Antibody mutations at the fibronectin type-III domain of human protein phosphatase 1 regulatory subunit 29

The surface this antibody Fv covers is mostly beta strand, with exposed aromatic and aliphatic side chains and several charged residues in the adjoining loops. It belongs to the fibronectin type-III domain of human protein phosphatase 1 regulatory subunit 29.

The target sequence is: DASAGPAIKLHHVTFTSATLVVIIPHPYSKMYILVQYNNSYFSDVMTLKNKKEIVTLDKLRAHTEYTFCVTSLRNSRRFNHTCLTFTT

The starting design is: VH: QVQLVQSGAEVKKPGSSVKVSCKASGYDIELEFNNWVRQAPGQGLEYLGIIFPLFGVLNYNEKFKGRVTITADKSTSTAYMELSSLRSEDTAVYYCARSSNRGFSPDGVLDVWGQGTMVTVSS VL: DVVMTQSPLSLPVTLGQPASISCRSSQSLLHYRNGTLLYWFQQRPGQSPRRLIYQASNRDSGVPDRFSGSGSGTDFTLKISRVEAEDVGVYYCMQALQLPYTFGQGTKLEIK

Backbone model:
Amino acid sequence: DASAGPAIKLHHVTFTSATLVVIIPHPYSKMYILVQYNNSYFSDVMTLKNKKEIVTLDKLRAHTEYTFCVTSLRNSRRFNHTCLTFTT
Amino acid sequence: QVQLVQSGAEVKKPGSSVKVSCKASGYDIELEFNNWVRQAPGQGLEYLGIIFPLFGVLNYNEKFKGRVTITADKSTSTAYMELSSLRSEDTAVYYCARSSNRGFSPDGVLDVWGQGTMVTVSS
Amino acid sequence: DVVMTQSPLSLPVTLGQPASISCRSSQSLLHYRNGTLLYWFQQRPGQSPRRLIYQASNRDSGVPDRFSGSGSGTDFTLKISRVEAEDVGVYYCMQALQLPYTFGQGTKLEIK
């Protein structure tokens, strides 16, 4: 349904990296990404061509909790955001 | 062109509150970080807080937590900062500033500033 | 909070001569992925701050090449190779490693 947001699965995590699989309802949506740890925030935007995208976060600190959030847009219409927390 | 235009100067009595607006043009305010910084006359810069509406991010400098409220209105492309329980030491120029989101690199930190809003708190 | 300390706080300079401003942080500003999160701003009299240097050494678009930033870890320098009249103002360093962002006290550059 158009109201459903992206799904996130944690595929793999090491001491210094994480691989996340993002599944979106529409393959031509923009995907906005936010990564948070401590009091630090980083963001990105991607134009998606596929319903399933693999996102790799590397050079992470060990023993650190990260929160990965994503939302997608279609023609500037925002869907609900989804977050996943993991520890390296 | 990316631009931030702030509301006009305010004169306030101690104990009241002030709400400063910051209208964004050239980008969607929901999709970028909006920061607030103030500067007392003859003094340095002091960070107040940040909002990123898309993800519901909101963080206040602990010094002002409880008195500062930062909001954004997507329909008018306008961010707001409200400071309550005003004191004379809150007399300052209040700035809004954008941090753009480009890659996982903060190379967009505080890259566009509004013109500033003078708030004077006097009896 | 990360404490940022600038020196000098007042910098009178003769036109055409170099100027150097030091900034020190209370902890390393090296980000594990994004380099050194140290920023320099210029505030001309009566104006809003303007970003000059991002991530320690990268000059913003439209900033003259006489401005350069250097340093790593906790010690940083902003240099102006030949000071011009338009460079008068207050210069601030800032860290963006963590919230709240914090600024140095400012260095007032004046033409003597």
């Amino acid at each position: 349904d158009a109201s459903a947001g992206p799904a996130i699965k944690l595929h793999h995590v090491t001491f210094t990296s994480a691989t996340l699989v993002v599944i979106i309802p529409h393959p031509y949506s923009k995907m906005y990404i936010l990564v948070q740890y401590n009091n630090s925030y980083f963001s990105d935007v991607m134009t998606l061509k596929n319903k399933k995208e693999i996102v790799t976060l590397d050079k992470l600190r060990a023993h650190t909790e990260y929160t990965f959030c994503v939302t997608s847009l279609r023609n500037s219409r925002r869907f609900n955001h989804t977050c996943l927390t993991f520890t390296t | 062109q990316v631009q931030l235009v702030q509301s006009g100067a305010e004169v306030k009595k101690p104990g009241s509150s002030v709400k400063v607006s910051c209208k964004a043009s050239g980008y969607d305010i929901e999709l970028e970080f909006n920061n607030w910084v103030r500067q007392a006359p003859g003094q340095g810069l002091e960070y107040l807080g940040i909002i990123f509406p898309l993800f519901g991010v909101l963080n206040y400098n602990e010094k002002f937590k409880g008195r500062v409220t930062i909001t954004a209105d997507k329909s008018t492309s306008t961010a707001y900062m409200e400071l309550s329980s005003l004191r004379s030491e809150d007399t300052a120029v209040y700035y809004c500033a954008r941090s753009s989101n480009r890659g996982f690199s903060p190379d967009g930190v505080l890259d566009v500033w509004g013109q500033g809003t003078m708030v004077t708190v006097s009896s | 909070d990360v404490v940022m300390t600038q020196s000098p706080l007042s910098l009178p300079v003769t036109l055409g001569q170099p100027a150097s401003i030091s900034c020190r942080s209370s902890q390393s500003l090296l980000h594990y992925r994004n380099g050194t999160l140290l920023y320099w701003f210029q505030q001309r009299p009566g104006q809003s701050p303007r970003r000059l240097i991002y991530q320690a050494s990268n000059r913003d678009s439209g900033v003259p090449d006489r401005f350069s930033g250097s340093g790593s870890g906790t010690d940083f320098t902003l240099k102006i190779s030949r000071v011009e009249a338009e460079d008068v103002g207050v210069y601030y360093c800032m860290q963006a490693l963590q919230l709240p962002y914090t600024f140095g006290q400012g260095t007032k550059l004046e033409i003597k």

Numbering is sequential along each chain, with no antibody scheme applied. Binder residues are labelled heavy or light, and all others are the target's. Every structure and outcome here is a model's prediction, untested by experiment.

At the start, CDR-H2 covers a largely hydrophobic patch around target Y32, L34 and T71, while CDR-H3 lies by S43 and D44. CDR-L3 meets N39 and Y41, and CDR-L1 reaches the loop from D58 to R61. Each variant is made from the best design so far and compared with it.

The first variant, light Q98L, leaves predicted affinity about the same. This CDR-L3 residue only grazes target N39 as either glutamine or leucine, so swapping the amide for a hydrocarbon probably has little to act on.

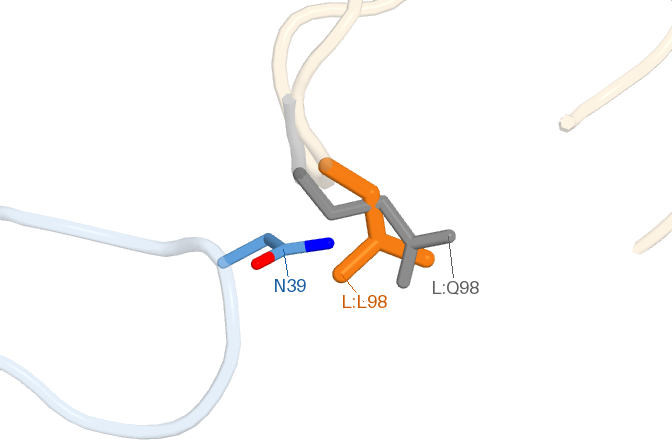
Light Q98L beside target N39, with the old side chain in gray, the new one in orange and the target in blue. Here and below, any dashes link polar atoms that lie close in one sampled model; the text goes by what most predictions agree on, which may be fewer bonds.

Heavy L54V is neither favored nor disfavored by the calculation. The CDR-H2 leucine rests against target Y32, T71 and R78, whereas the shorter valine just brushes T71 and H81. The leucine's packing seems dispensable, though a new hydrogen bond from the light L97 backbone to target S40 could be compensating.

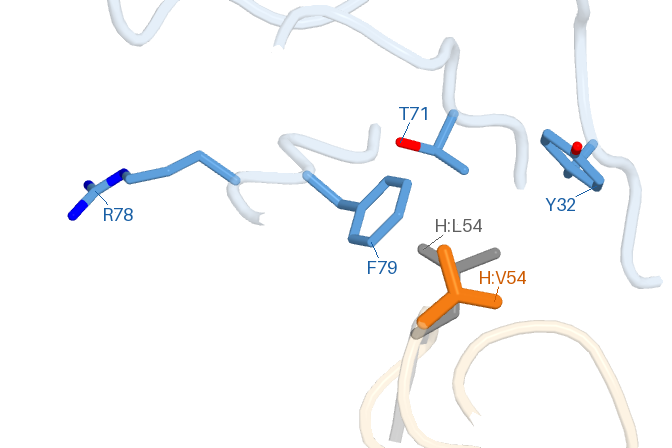
Heavy L54V with target Y32, T71, R78 and F79.

With heavy L31Y/L54A, predicted binding is again essentially unchanged. The tyrosine in CDR-H1 keeps the leucine's partners, target Y32 and L73. The alanine retains only faint contact with T71, R78 and H81, which also suggests that heavy position 54 does not need bulk.

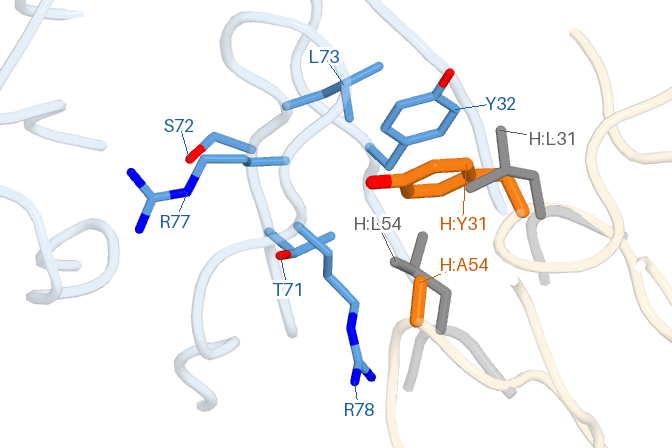
Heavy L31Y/L54A among target residues including Y32, T71, L73 and R78.

Light R33H/Q98H is predicted to bind about as well as the starting design. In CDR-L1, histidine gives up the arginine's salt bridge to target D58, but keeps the hydrogen bond to that residue's backbone and leans on F42. Light H98 stays at the fringe, near target N39 and S40. In this pairing, at least, the salt bridge can be spared.

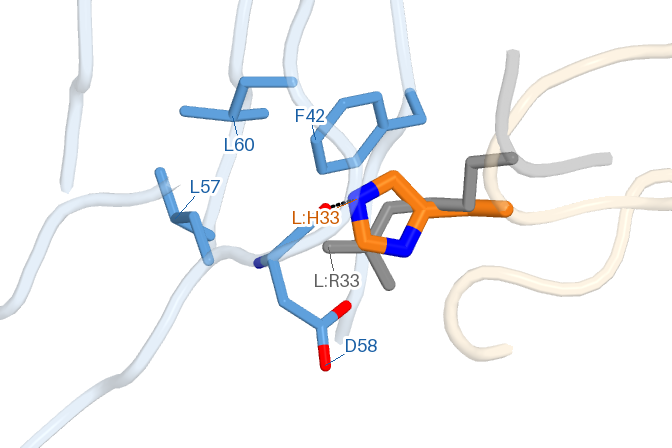
Light R33H with target F42, L57, D58 and L60.

Heavy R102W makes no appreciable difference to predicted affinity. The CDR-H3 arginine hardly reaches target S43, while tryptophan spreads over Y32, D44 and V45. Losses elsewhere, including the backbone hydrogen bond between light L99 and target N39, may cancel that gain. The starting design remains the best so far.

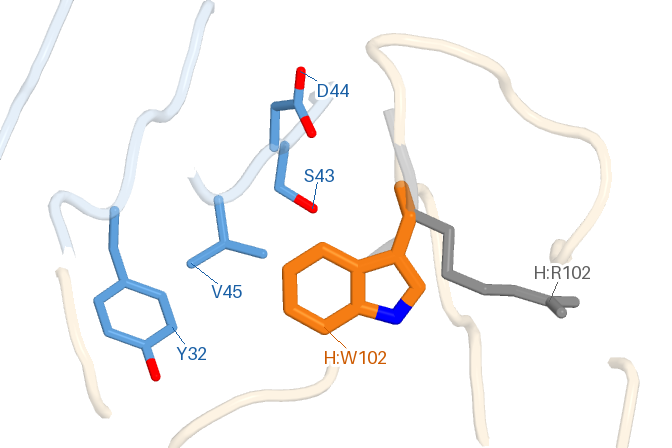
Heavy R102W with target Y32, S43, D44 and V45.

With light H31E, predicted affinity rises. Histidine makes only glancing contact with target Y37, but glutamate hydrogen bonds to it, and a carboxylate is a good acceptor for a tyrosine hydroxyl. That bond plausibly explains the gain, along with added contacts from light L97 to target S40 and light Q98 to target N39, although light Y32 comes away from target Y37. The mutation is carried forward.

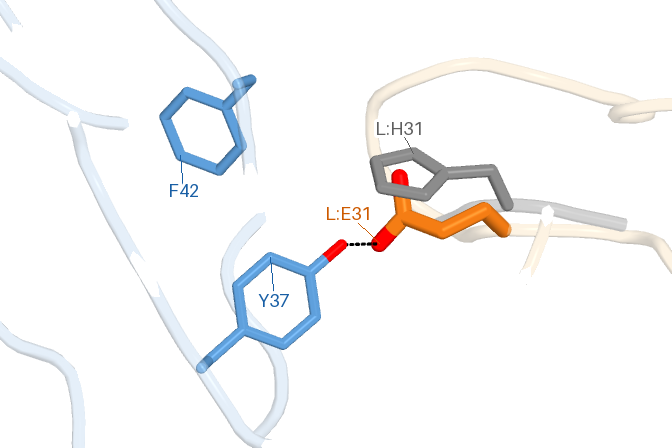
Light H31E with target Y37 and F42.

Adding heavy N101A leaves predicted binding where it is. The asparagine in this design only skims target S43, and the alanine hydrogen bonds to that serine through its backbone. Little seems to be lost or won, and the mutation is not kept.

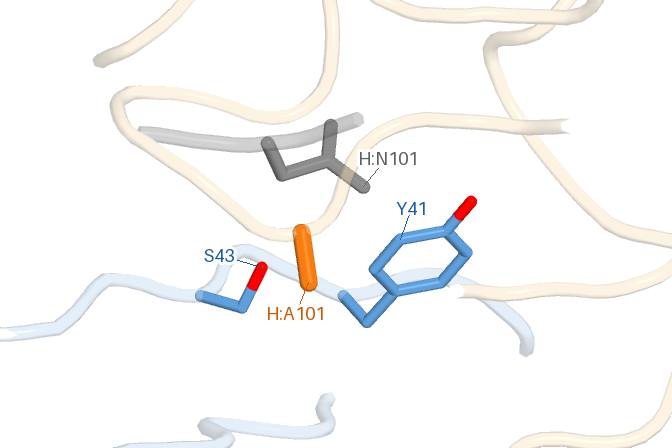
Heavy N101A with target Y41 and S43.

The calculation is indifferent to light Y32G. By now the tyrosine is only loosely associated with target K59 and L60, and glycine keeps a trace of contact with K59. Since the whole ring can go, it probably contributes little here.

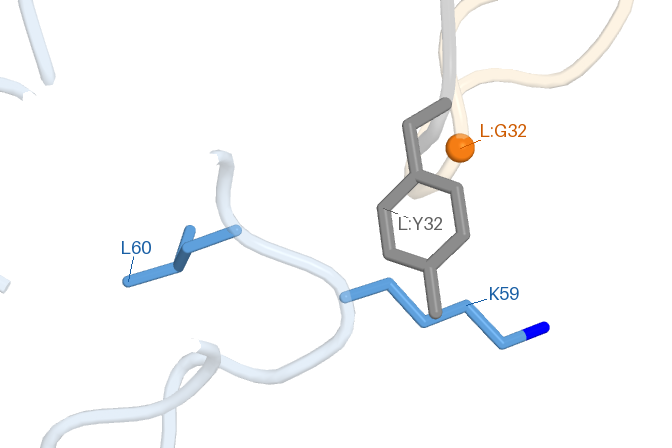
Light Y32G with target K59 and L60.

Light Y32R/N34V is predicted to bind better. The arginine stays marginal, near target K59, while valine settles against F42, which the asparagine scarcely reached. Light E31 also gains a salt bridge to target R61, light R33 meets target L57, and heavy I50 meets target Y41. A small hydrophobic side chain suits a phenyl ring, but neither mutation is tried alone, so the credit belongs to the pair. Both join light H31E in the best design so far.

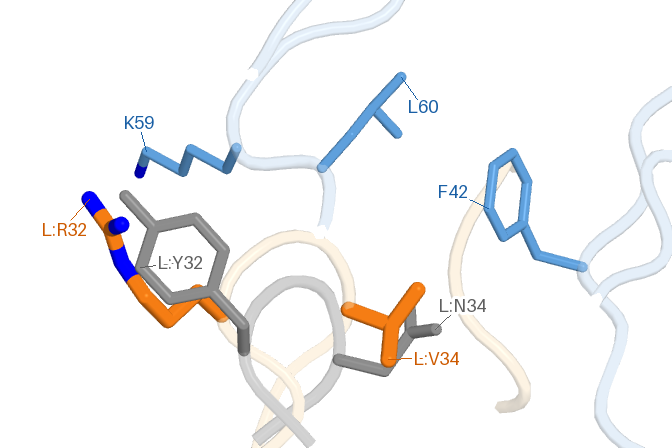
Light Y32R/N34V with target F42, K59 and L60.

For heavy F55P/light R33L, predicted affinity falls sharply. Heavy F55 nestles among target Y32, I33, L34, C69, V70, T71 and H81, and proline keeps only L34. The light-chain leucine touches target L60, abandoning the arginine's bonds to D58 and its contacts with F42, L57 and K59. The salt bridge from heavy E30 to target R78 goes too. Either mutation could be costly, and their shares cannot be separated.

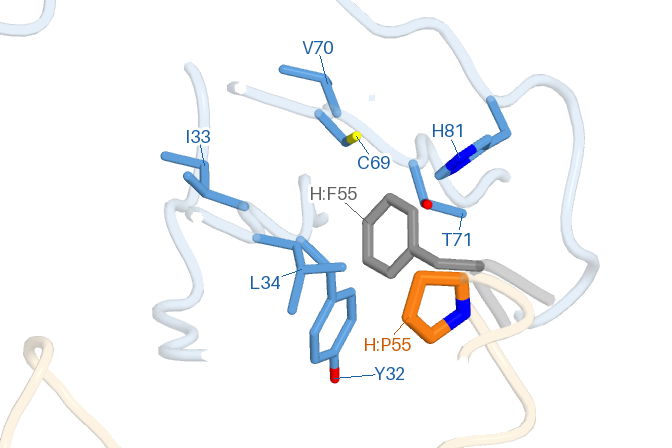
Heavy F55P with target Y32, I33, L34, C69, V70, T71 and H81.

Heavy L54T is disfavored by the calculation. Threonine still lies against target T71 and R78 and adds a backbone hydrogen bond to H81, but loses Y32. Lost packing is a poor explanation, because valine and alanine gave up that contact without penalty. A hydroxyl may be unwelcome beside the hydrophobic patch, or the changed light chain may matter; the contacts do not settle it.

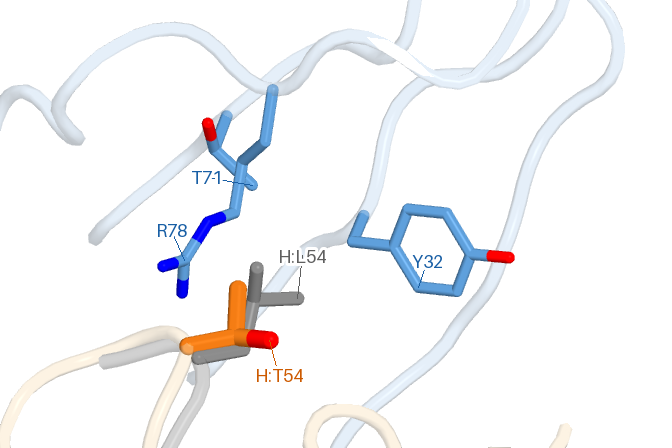
Heavy L54T with target Y32, T71 and R78.

Heavy N101D gives weaker predicted binding. In the current design the asparagine hydrogen bonds to target S43 and the backbone of D44, whereas aspartate manages only a bond from its own backbone to S43. As alanine was tolerated earlier, the likelier problem is a negative charge placed near the acidic D44.

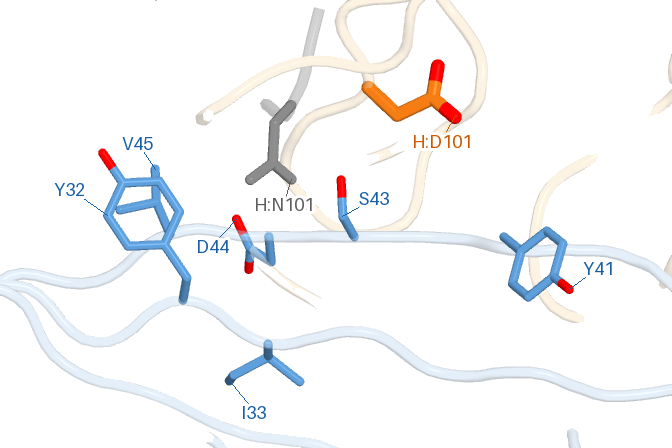
Heavy N101D among target residues including Y41, S43, D44 and V45.

With heavy E30K, predicted affinity is lower. The CDR-H1 glutamate forms a salt bridge with target R78, and lysine ends up just within reach of L73 and S76. Reversing the charge removes an attraction and probably introduces repulsion from the arginine.

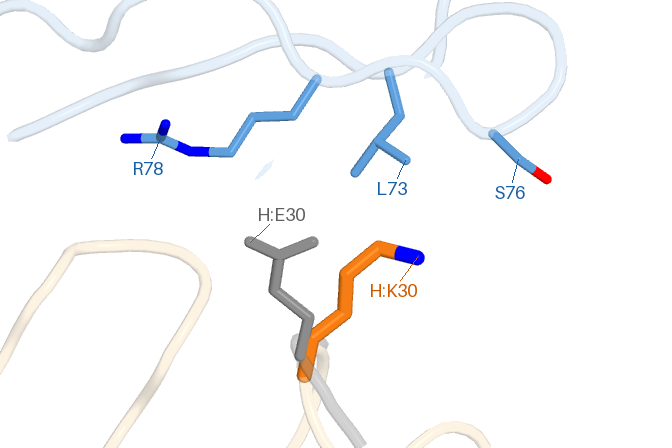
Heavy E30K with target L73, S76 and R78.

Heavy F104V/light L99F comes out about level in the calculation. Heavy F104 contacts target I33, F42, S43, D44 and L57, yet valine holds no lasting contact at all. Light F99 preserves the leucine's backbone hydrogen bond with target N39. Heavy V57 and heavy N59 pick up target Y41, which may compensate, but the contacts do not really explain why losing the CDR-H3 ring costs so little.

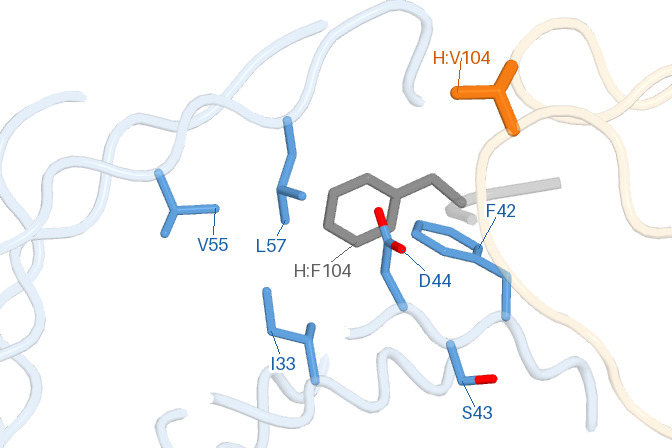
Heavy F104V among target residues including I33, F42, S43, D44 and L57.

Light R33Y is predicted to bind worse. Tyrosine sits against target L57 and L60 but makes neither the salt bridge to D58 nor the hydrogen bond to its backbone, and it leaves F42 and K59. The tolerated histidine had both the backbone bond and contact with F42, so these may matter more than the charge itself.

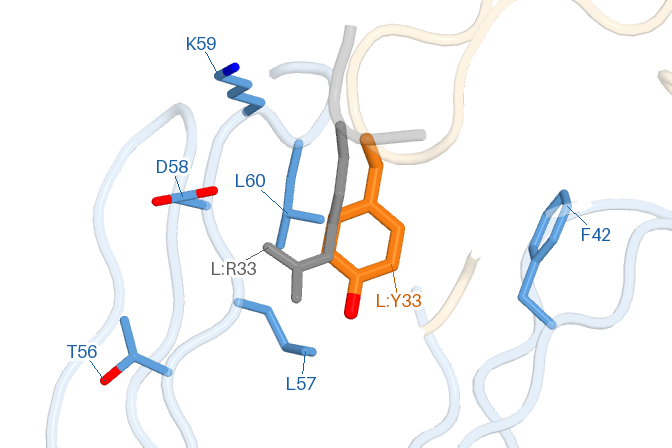
Light R33Y among target residues including F42, L57, D58, K59 and L60.

Heavy L31Y/F55I makes predicted binding much weaker. The tyrosine again keeps target Y32 and L73. Isoleucine reaches L34, C69 and H81 but loses Y32, I33, V70 and T71. Heavy L31Y was tolerated in an earlier pair, so suspicion falls on heavy F55I: a branched side chain probably cannot fill the space of a flat ring. The best design so far still carries only light H31E/Y32R/N34V.

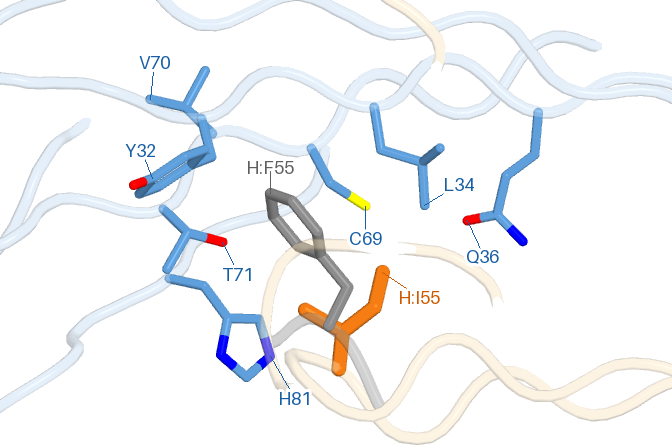
Heavy F55I among target residues including Y32, L34, C69, T71 and H81.

Heavy N101A, now made on this background, is favored by the calculation. Alanine gives up the asparagine's hydrogen bonds to target S43 and D44, and sits only loosely by Y32, S43 and V45. Meanwhile heavy S105 closes onto target S43 with new hydrogen bonds, including one between the backbones, as heavy G103 lets go of target D44. The small side chain may allow CDR-H3 to lie better along the strand. The same mutation was neutral before light Y32R/N34V, so its benefit appears to depend on context. It is carried forward.

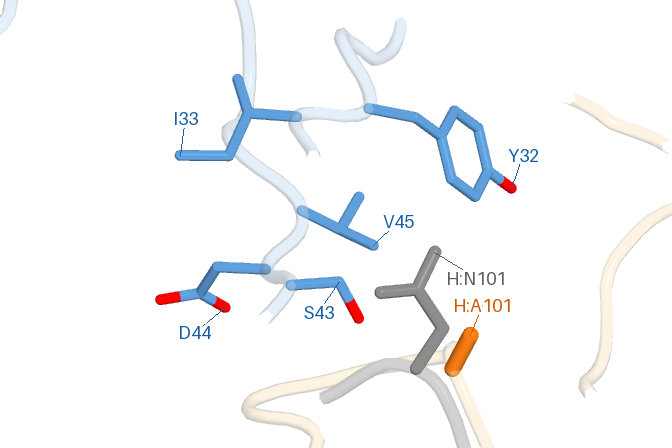
Heavy N101A with target Y32, I33, S43, D44 and V45.

With heavy E30T/V57T, predicted affinity holds steady. Heavy T30 replaces the salt bridge to target R78 with a hydrogen bond, suggesting that a neutral polar partner can suffice. Heavy position 57 stays on the periphery of target L34 and Q36 with either side chain. Neither mutation is kept.

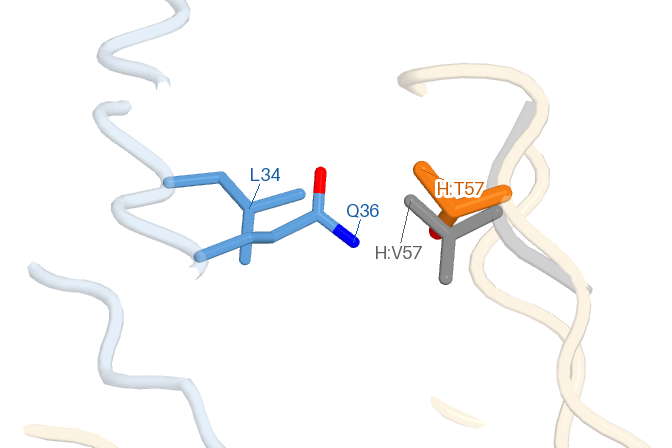
Heavy V57T with target L34 and Q36.

The best design overall combines heavy N101A with light H31E/Y32R/N34V. Its predicted binding is much stronger than that of the starting design, and its interface is modelled with confidence.

Its sequence is: VH: QVQLVQSGAEVKKPGSSVKVSCKASGYDIELEFNNWVRQAPGQGLEYLGIIFPLFGVLNYNEKFKGRVTITADKSTSTAYMELSSLRSEDTAVYYCARSSARGFSPDGVLDVWGQGTMVTVSS VL: DVVMTQSPLSLPVTLGQPASISCRSSQSLLERRVGTLLYWFQQRPGQSPRRLIYQASNRDSGVPDRFSGSGSGTDFTLKISRVEAEDVGVYYCMQALQLPYTFGQGTKLEIK

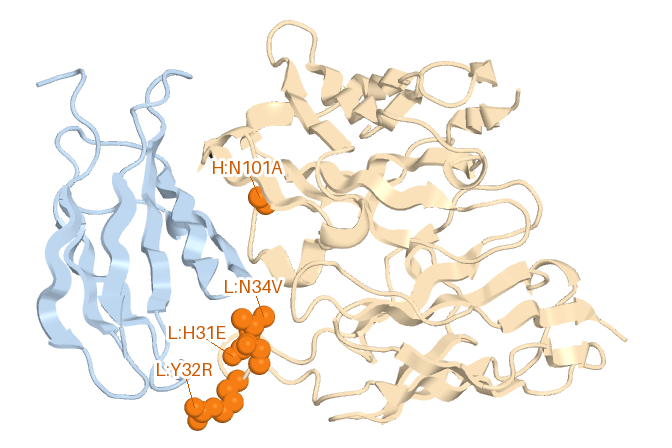
The whole final complex, with the target in pale blue, the binder in pale orange and the side chains that differ from the start as orange spheres.

For a binder to this surface, the predictions favor an aromatic ring at heavy 55, in the patch around target Y32, L34, C69, T71 and H81. Both large losses involve replacing it, though each comes with a second mutation. In CDR-L1 they favor glutamate at light 31 for target Y37 and R61, and a small hydrophobic residue at light 34 against target F42, tried only alongside light R32. Light 33 does best with a side chain that hydrogen bonds to the target D58 backbone, as arginine and histidine do.

On the heavy chain, the predictions also favor an acidic or neutral polar residue at position 30 facing target R78 and, once the light-chain mutations are in place, alanine at position 101, with heavy S105 bonding to target S43. They disfavor a positive charge at heavy 30, a negative one at heavy 101, threonine at heavy 54 and tyrosine at light 33. Extra contact alone, as with tryptophan at heavy 102, brings no predicted gain.